Engineer: The target is a Robiginitalea protein annotated as an M23/M37 peptidase/class III aminotransferase, possibly just one domain of it. The site consists mostly of loops, with a few helix and strand residues.

Target sequence: MGWHPWVRVPVNRDFRDIRLVKSRILPILDIPYSPEAYRRIQLGGLGPEAYRGYLEGFFRESGARVAYGGYMENRSLYAAYAHFGTTGQAARTLHLGLDLWAPEGTSVRAPKAGRVHSWGNHKSAGDYGPVILMEHETAGGPIHTLYGHLSPDDLRGLRPGRRVRAGEIIGHLGGESDNGGYWPHLHFKVIHDLQGYSGDYPGVTDAGNRAFFERNCPDPALFLGLP

Starting nanobody: EVQLVESGGGVVQPGRSLRLSCAASGFTFSKYQMHWVRQAPGKGLEWIGNIMNGELKSYNPSLKSLVTISRDDSTNTLYLQMNSLRAEDTAIYYCARERRGSHSYLILDSLDSWGKGTLVTVSS

Structure prediction before any mutation:
Amino acid sequence: MGWHPWVRVPVNRDFRDIRLVKSRILPILDIPYSPEAYRRIQLGGLGPEAYRGYLEGFFRESGARVAYGGYMENRSLYAAYAHFGTTGQAARTLHLGLDLWAPEGTSVRAPKAGRVHSWGNHKSAGDYGPVILMEHETAGGPIHTLYGHLSPDDLRGLRPGRRVRAGEIIGHLGGESDNGGYWPHLHFKVIHDLQGYSGDYPGVTDAGNRAFFERNCPDPALFLGLP
Amino acid sequence: EVQLVESGGGVVQPGRSLRLSCAASGFTFSKYQMHWVRQAPGKGLEWIGNIMNGELKSYNPSLKSLVTISRDDSTNTLYLQMNSLRAEDTAIYYCARERRGSHSYLILDSLDSWGKGTLVTVSS
């Protein structure tokens, strides 16, 4: 099978402690990896109305099947609704995960074998919606992956410790009514230390905690082998 | 029922230090990020800072050198240490809990439970 030209992204407890493996990277969405199908974008600080228009235009004009981006992107326009004004410089504007935009119902596949750790359904607007966390063993200890904005049906029958094989379907992208009010996309994170969170983990941070979160939540594009 | 009760407020002279406490009950304290927020007379809310599990903290940059937030999960207590107090630090000081699963860029919108506050008056 030569359908996936991507190199497997090494995993470790510290981003600097990478073990390189010559292997194929399995697509996290049920859409084959290719430069034509997957296009990196930047939303920057676009607000809710503007980002939808941007995505509509992007997909119409590019012919891409997946748009992805957002890791450590400053989303300051969301902060423009802040009650802090100029005194709220500690507003959380830094996005901790990678977003992958694709049609509602697109299957999400585990990029690496592991076990279900926990899950939740965070129904507030702007939140994860249905979310699954997996645990993966490495030589340096466990690491975790987080899959947000899924469909509610994906949570049925989950149990802690359930084995999940690489490439196994673990969920489907949820629609706007179920996923926290978003254009359909996957919010994907790699997390070393969950810090006691279960079914959850922070999706954003502020500048003061950037160094910690860059270490604890390394760039998911590297994990997935996306340029 | 979630309850947050601040204490330690009162009248204090400029240049002195003051430690506020917040007693928490009705939830698993150790699993929540906790915040301090203040409101000076006639002013809006001013976020002071927060503390996650363990040692991870974040502060309003304008207050960072003047305050320290800590927590004791064994006693379900949040603390605010304030040093070198000034007249402009006169305010009602609130303890607040951040909801679990928050992805809000807007810190105040992520706070789902508030104490009634404790008044600190810095006056000679």
């Amino acid at each position: 099978m030569g359908w996936h030209p991507w190199v497997r992204v090494p995993v470790n407890r510290d981003f600097r402690d990478i073990r390189l493996v010559k292997s194929r990277i399995l697509p996290i969405l049920d859409i084959p990896y290719s430069p034509e199908a997957y296009r990196r974008i930047q939303l920057g600080g676009l607000g809710p109305e503007a980002y939808r228009g941007y995505l509509e235009g992007f997909f119409r004009e590019s012919g891409a099947r997946v748009a992805y981006g957002g890791y450590m992107e400053n989303r300051s326009l969301y902060a423009a609704y802040a009650h802090f004004g100029t005194t709220g410089q500690a507003a959380r504007t830094l996005h901790l995960g990678l977003d992958l935009w694709a049609p509602e119902g697109t299957s999400v596949r585990a990029p690496k074998a592991g076990r279900v750790h926990s899950w939740g359904n965070h129904k507030s607007a702007g939140d994860y919606g249905p979310v699954i966390l997996m645990e993966h063993e490495t030589a340096g200890g466990p690491i975790h992956t987080l899959y947000g904005h899924l469909s509610p049906d994906d949570l049925r029958g989950l149990r802690p410790g359930r084995r999940v094989r690489a490439g196994e379907i673990i969920g489907h992208l949820g629609g706007e009514s179920d996923n926290g009010g978003y254009w359909p996309h996957l919010h994907f994170k790699v997390i070393h230390d969950l810090q006691g969170y279960s079914g959850d983990y922070p999706g954003v941070t502020d500048a003061g905690n950037r160094a910690f979160f860059e270490r604890n939540c390394p760039d998911p594009a590297l994990f997935l082998g996306l340029p | 029922e979630v309850q947050l009760v601040e204490s330690g407020g009162g009248v204090v002279q400029p240049g002195r230090s003051l430690r506020l406490s917040c007693a928490a009950s009705g939830f698993t304290f150790s699993k929540y990020q906790m915040h301090w927020v203040r409101q000076a007379p006639g002013k809006g809310l001013e976020w002071i800072g927060n503390i996650m599990n363990g040692e991870l903290k974040s502060y309003n940059p304008s207050l960072k050198s003047l305050v320290t937030i800590s927590r004791d999960d064994s006693t379900n207590t949040l603390y605010l240490q304030m040093n070198s107090l000034r007249a402009e630090d006169t305010a009602i000081y609130y303890c607040a809990r951040e909801r679990r699963g928050s992805h809000s860029y807007l810190i105040l919108d992520s706070l789902d439970s508030w104490g009634k506050g404790t008044l600190v008056t810095v006056s000679s």

Analyst: Each effect on binding described here comes from a computed assessment of modelled structures, not from an experiment. Numbering is sequential along each chain, with no antibody scheme.

Engineer: The first step mutates the binder's Ser58 to Gly, in CDR2. What happens?

Analyst: It is predicted to be severely damaging. Ser58 hydrogen-bonds to the target's Asp206, and with glycine the binder has no reliable placement. Losing the hydroxyl probably removes an anchor, though added backbone flexibility could also matter.

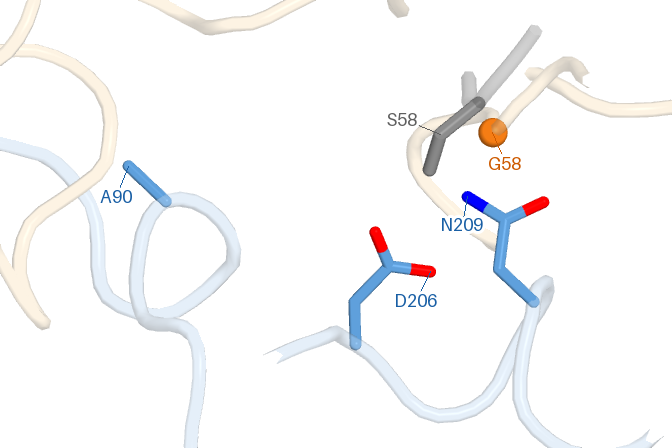
Ser58 to Gly near target Asp206 and Asn209, with the old side chain gray, the new residue orange and the target blue. Only one of the repeated predictions is pictured each time, with dashes for its possible hydrogen bonds; a bond that most other predictions lack is treated as absent in the text.

Engineer: And Ser58 to Arg?

Analyst: That scores far below the starting design, again without a dependable pose. Arginine could in principle pair with the target's Asp206, so its length may be the problem.

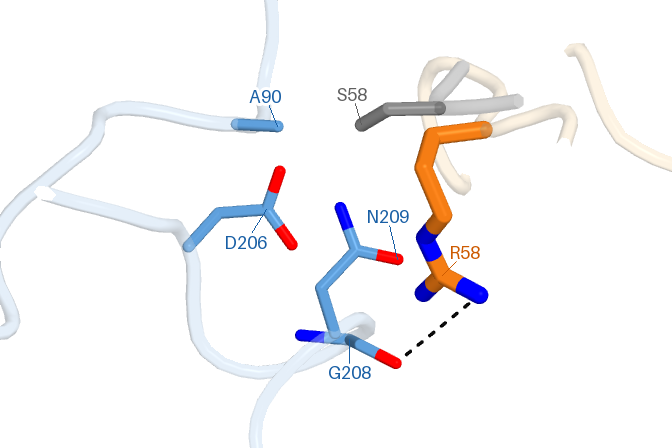
Ser58 to Arg beside target Asp206, Gly208 and Asn209.

Engineer: What about Arg99 to Lys, in CDR3?

Analyst: Predicted binding is essentially unchanged, and the starting design stays. Both positive side chains only graze the target's Ser124. The binder's Gln33 loses its hydrogen bond to target Tyr197 at no evident cost.

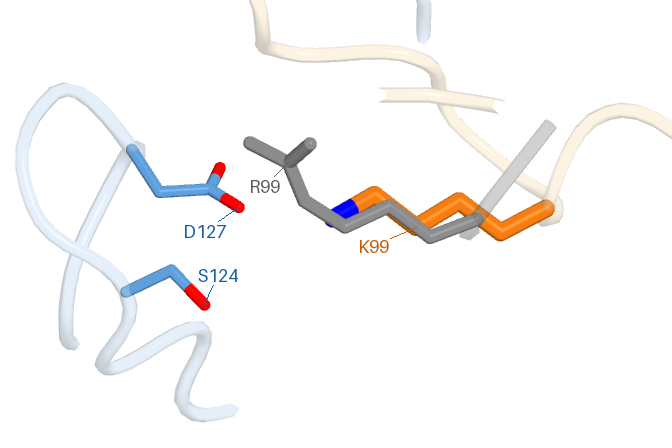
Arg99 to Lys with target Ser124 and Asp127.

Engineer: How does Ser58 to Lys fare?

Analyst: Predicted binding is sharply reduced, and no convincing pose emerges. As with arginine, a long positive side chain seems a poor substitute for a short hydroxyl beside the target's Asp206.

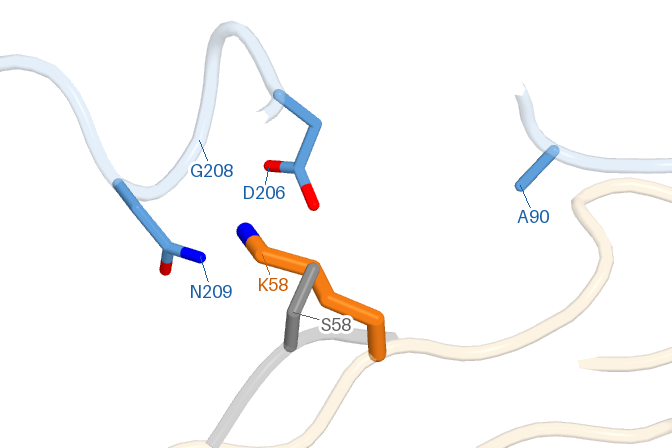
Ser58 to Lys near target Asp206, Gly208 and Asn209.

Engineer: Suppose Ser58 to Thr comes with His103 to Ser and Tyr105 to Phe in CDR3.

Analyst: The combination is predicted to be deleterious. Thr58 keeps the hydrogen bond to target Asp206 and adds one to Asn209. Ser103 hydrogen-bonds to target Asp127 but gives up histidine's packing against Asp127, Tyr128 and Gly203. Phe105 keeps target Tyr78 and gains Tyr81, while losing Arg75, Thr93 and Val204. Lost packing may outweigh the new bonds, but no single mutation can be blamed.

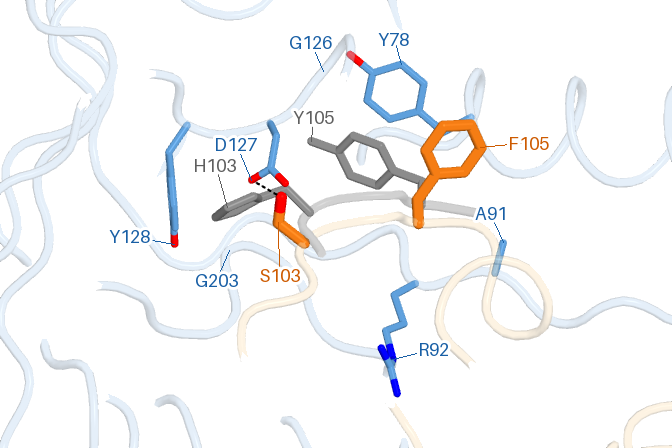
Tyr105 to Phe and His103 to Ser among target Tyr78, Arg92, Asp127 and Tyr128.

Engineer: What does Asn53 to Pro do in CDR2?

Analyst: It is predicted to be strongly beneficial, giving the best design so far. Asparagine hardly reaches the target's Gln195, whereas proline rests against Tyr197. Its ring suits an aromatic face and may also stiffen the loop. Elsewhere, the binder's Lys57 backbone bonds to target Asn209, and its Arg99 gains a salt bridge to target Asp127 and packing on Ser124, although its His103 leaves target Gly203.

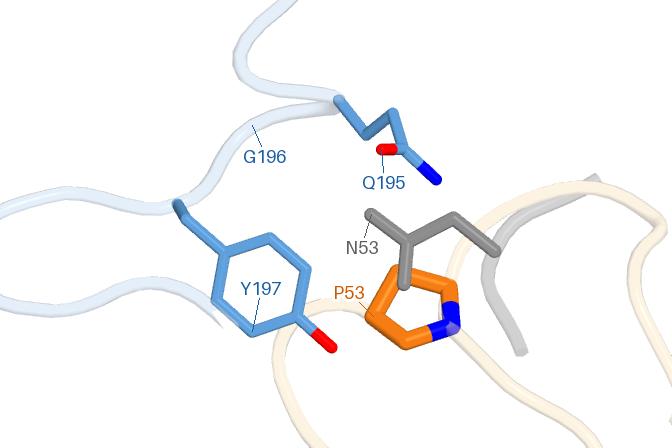
Asn53 to Pro beside target Gln195, Gly196 and Tyr197.

Engineer: With Pro53 carried forward, what about Gln33 to Phe in CDR1, plus Arg99 to Ser and Ser102 to Ile in CDR3?

Analyst: That scores far below the best design so far and cannot be placed with confidence. The mutations remove side chains that bond to the target: Gln33 to Arg92 and Tyr197, and both Arg99 and Ser102 to Asp127. Stripping this polar network is a plausible cause, though the individual effects are unresolved.

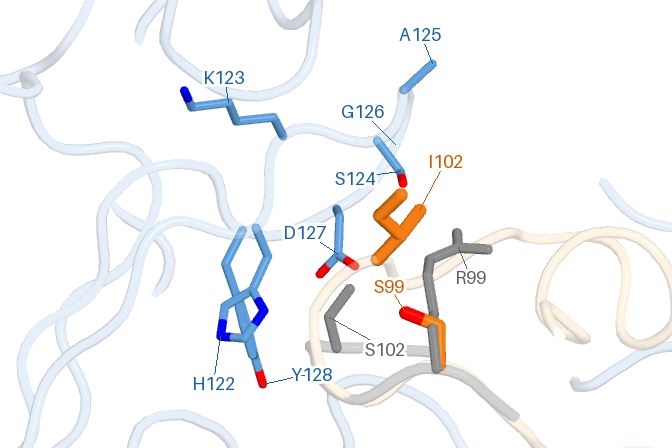
Ser102 to Ile and Arg99 to Ser, laid onto the earlier design's pose, near target Ser124, Asp127 and Tyr128.

Engineer: And Pro53 to His?

Analyst: Predicted binding is reduced, so proline stays. Histidine lies against the target's Gln195 and bonds to its backbone, but gives up Tyr197. The binder's Ser102 also loses target Tyr128, and its Ser104 loses a backbone bond to target Arg92. The new hydrogen bond apparently cannot replace proline's packing or rigidity.

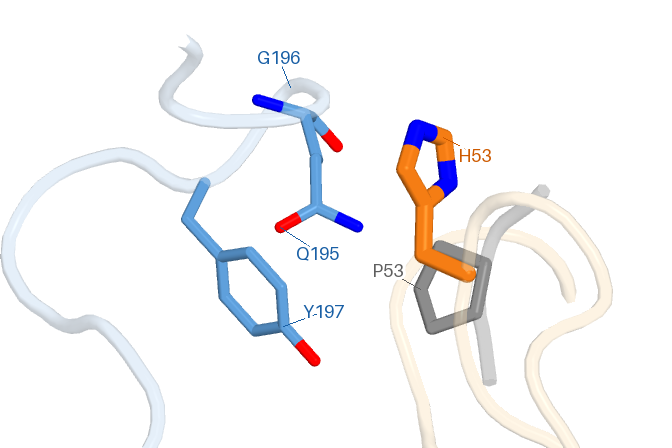
Pro53 to His with target Gln195, Gly196 and Tyr197.

Engineer: What happens with Ser102 to Leu alone?

Analyst: It is predicted to be damaging. Serine bonds to the target's Asp127 through both side chain and backbone, touches Tyr128, and pairs backbones with Gly203. Leucine merely brushes Asp127 and Gly203, which suggests that its bulk holds the loop away.

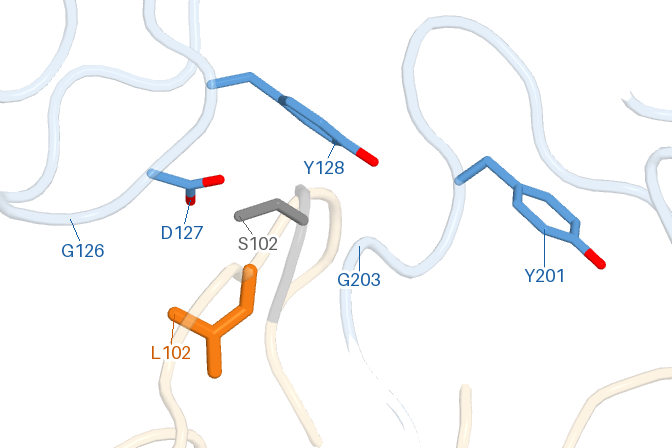
Ser102 to Leu near target Asp127, Tyr128 and Gly203.

Engineer: The next step combines Tyr105 to Asp, Leu106 to Asn and Ile107 to Pro, all in CDR3.

Analyst: Together they are predicted to be highly deleterious, leaving no trustworthy pose. Beforehand, Tyr105 lies against the target's Arg75, Tyr78, Thr93 and Val204, Leu106 against its Ala79 and Ala82, and Ile107 against its Ala90 and Arg92. Much of that nonpolar surface goes, and proline cannot donate a backbone hydrogen bond. This step cannot tell which loss matters.

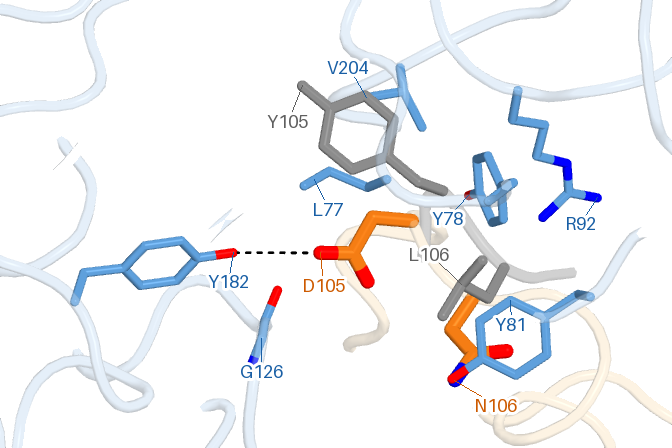
Tyr105 to Asp and Leu106 to Asn among target Tyr78, Tyr81, Arg92 and Val204.

Engineer: And Tyr105 to Ala by itself?

Analyst: Predicted binding is greatly reduced. Alanine keeps the backbone bond to the target's Arg92 and still meets Tyr78, but loses the hydrogen bond to Arg75 and the packing on Arg75, Thr93 and Val204. The binder's Arg99 and Ser102 also lose bonds to target Asp127, so the large ring may help seat the whole loop.

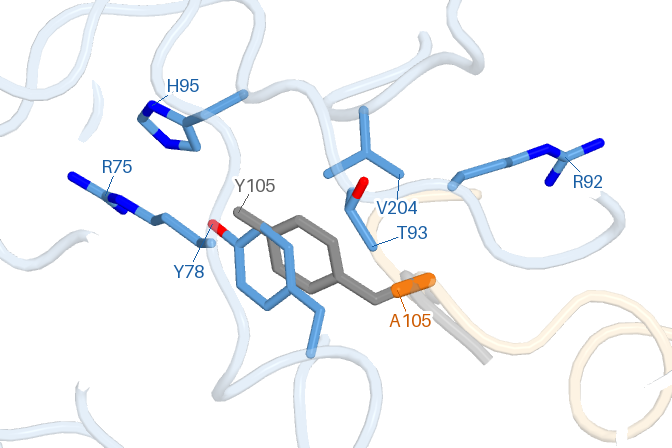
Tyr105 to Ala with target Arg75, Tyr78, Thr93 and Val204.

Engineer: What about Ser102 to Gly, His103 to Phe and Leu106 to Asn?

Analyst: This set is predicted to be advantageous and joins Pro53 in the best design so far. Gly102 retains the backbone bonds to the target's Asp127 and Gly203. His103 by now touches only target Pro202, whereas Phe103 nestles among Asp127, Tyr128, His187, Gly203 and Val204, its backbone bonding to Asp127. Asn106 trades target Ala79 and Ala82 for His83.

Elsewhere, the binder's Trp47 and Gly54 gain backbone bonds to target Thr87 and Gln195 respectively, while its Tyr105 loses the one to target Arg92. The phenyl ring's fit in a partly aromatic pocket is an appealing explanation, but no variant isolates it.

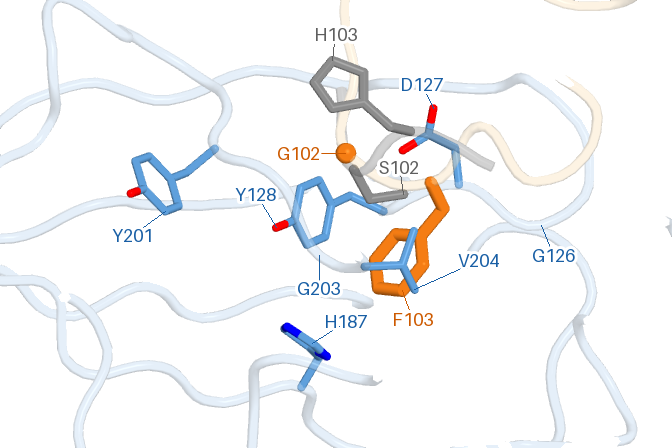
His103 to Phe and Ser102 to Gly among target Asp127, Tyr128, His187 and Gly203.

Engineer: From there, what follows from Leu56 to Tyr in CDR2, with Arg99 to Asp and Ser104 to Glu in CDR3?

Analyst: The variant scores far below the best design so far, and its pose shifts. Leu56 covers the target's Asn209, Phe212 and Phe213, while tyrosine keeps only Phe212. Asp99 loses arginine's hold on target Ser124, and Glu104 only skims target Arg92, where serine makes a backbone bond. The binder's Gln33 also loses its bonds to target Arg92 and Tyr197. Extra bulk at 56 and negative charge near target Asp127 could both contribute.

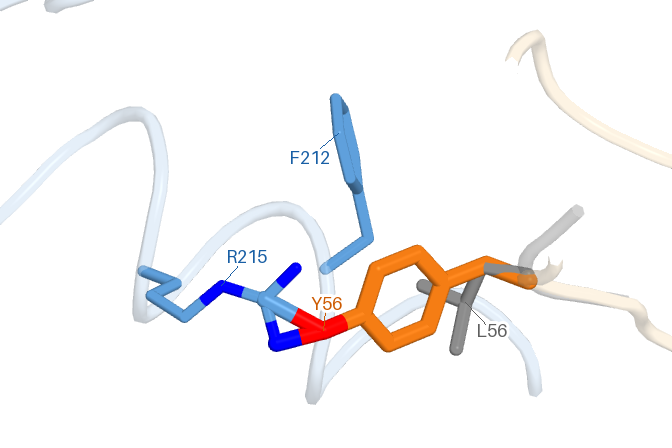
Leu56 to Tyr, with the old binder laid onto the new pose, near target Phe212 and Arg215.

Engineer: How about Ile107 to Pro alone?

Analyst: It is predicted to be neutral, and isoleucine stays. Proline still leans on the target's Arg92 but loses the packing and backbone bond with Gln89. Other changes may compensate: the binder's Pro61 meets target Gln89, and its Tyr105 regains the backbone bond to target Arg92.

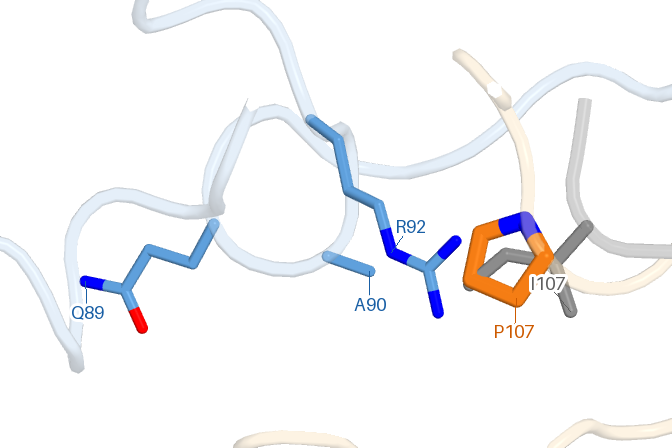
Ile107 to Pro beside target Gln89, Ala90 and Arg92.

Engineer: And Gly102 to Ala?

Analyst: That is predicted to be tolerated, with no clear gain, so glycine stays. Alanine preserves the backbone bonds to the target's Asp127 and Gly203, adds one to Val204 and touches Tyr128. Meanwhile the binder's Gln33 and Trp47 lose bonds to target Tyr197 and Thr87. There seems to be room for a methyl group here.

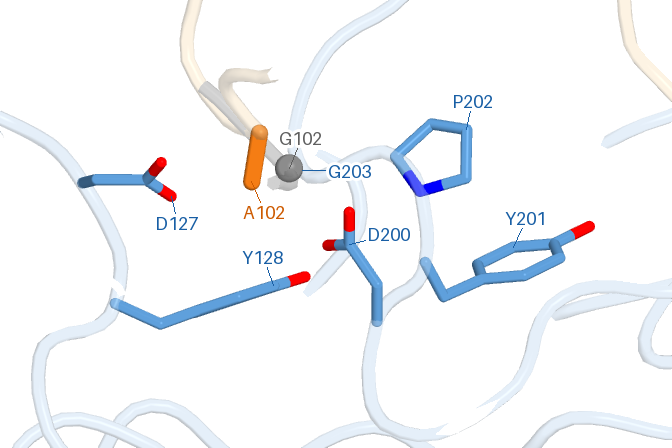
Gly102 to Ala near target Asp127, Tyr128 and Gly203.

Engineer: What comes of Ser58 to Trp together with Arg100 to Asn and Phe103 to Val?

Analyst: Predicted binding is heavily reduced, and the binder's placement becomes uncertain. Before these mutations, Ser58 in CDR2 hydrogen-bonds to the target's Asp206 and Asn209. In CDR3, Arg100 forms a salt bridge with target Asp200 and bonds to the backbone of target Ser198, while Phe103 sits against target Tyr128 and His187. Tryptophan may be too bulky, asparagine lacks the charge for a salt bridge, and valine probably fills less of the pocket, but their effects cannot be separated.

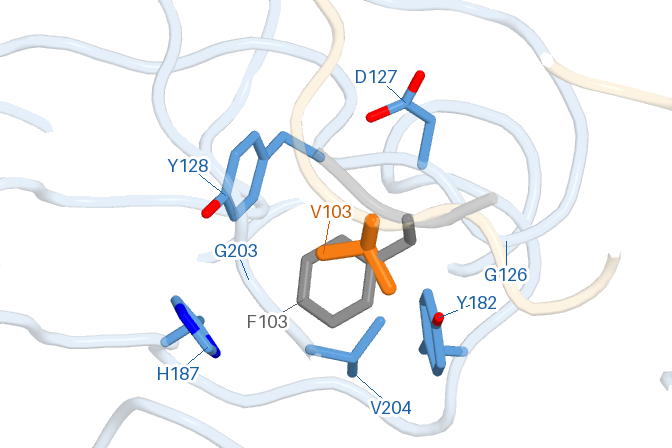
Phe103 to Val among target Asp127, Tyr128, His187 and Val204.

Engineer: Which design comes out best overall?

Analyst: The one carrying Asn53 to Pro, Ser102 to Gly, His103 to Phe and Leu106 to Asn. Its predicted binding is greatly improved over the start, and its interface is modelled with confidence.

Final sequence: EVQLVESGGGVVQPGRSLRLSCAASGFTFSKYQMHWVRQAPGKGLEWIGNIMPGELKSYNPSLKSLVTISRDDSTNTLYLQMNSLRAEDTAIYYCARERRGGFSYNILDSLDSWGKGTLVTVSS

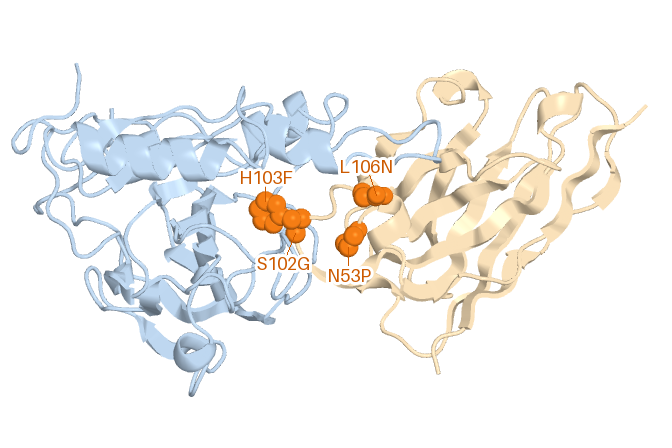
The final complex, with the target pale blue, the binder pale orange and side chains that differ from the start as orange spheres.

Engineer: So what does this target want from a binder?

Analyst: In CDR2, the predictions favor proline at 53 against the target's Tyr197, and a small hydroxyl side chain at 58 for its Asp206 and Asn209. In CDR3, they favor a small residue at 102, letting the backbone reach target Asp127 and Gly203, and tyrosine at 105 against target Tyr78, Tyr81 and Val204. Position 107 accepts isoleucine or proline.

With evidence only from combined mutations, they also favor the binder's Phe103 beside target Tyr128 and His187, its Leu56 on target Phe212 and Phe213, and its Gln33 bonding to target Arg92 and Tyr197. Salt bridges from the binder's Glu98 to target Arg92 and from its Arg100 to target Asp200 also feature in the modelled interface.

The predictions argue against glycine or large side chains at 58, bulk at 102, and removing the ring at 105.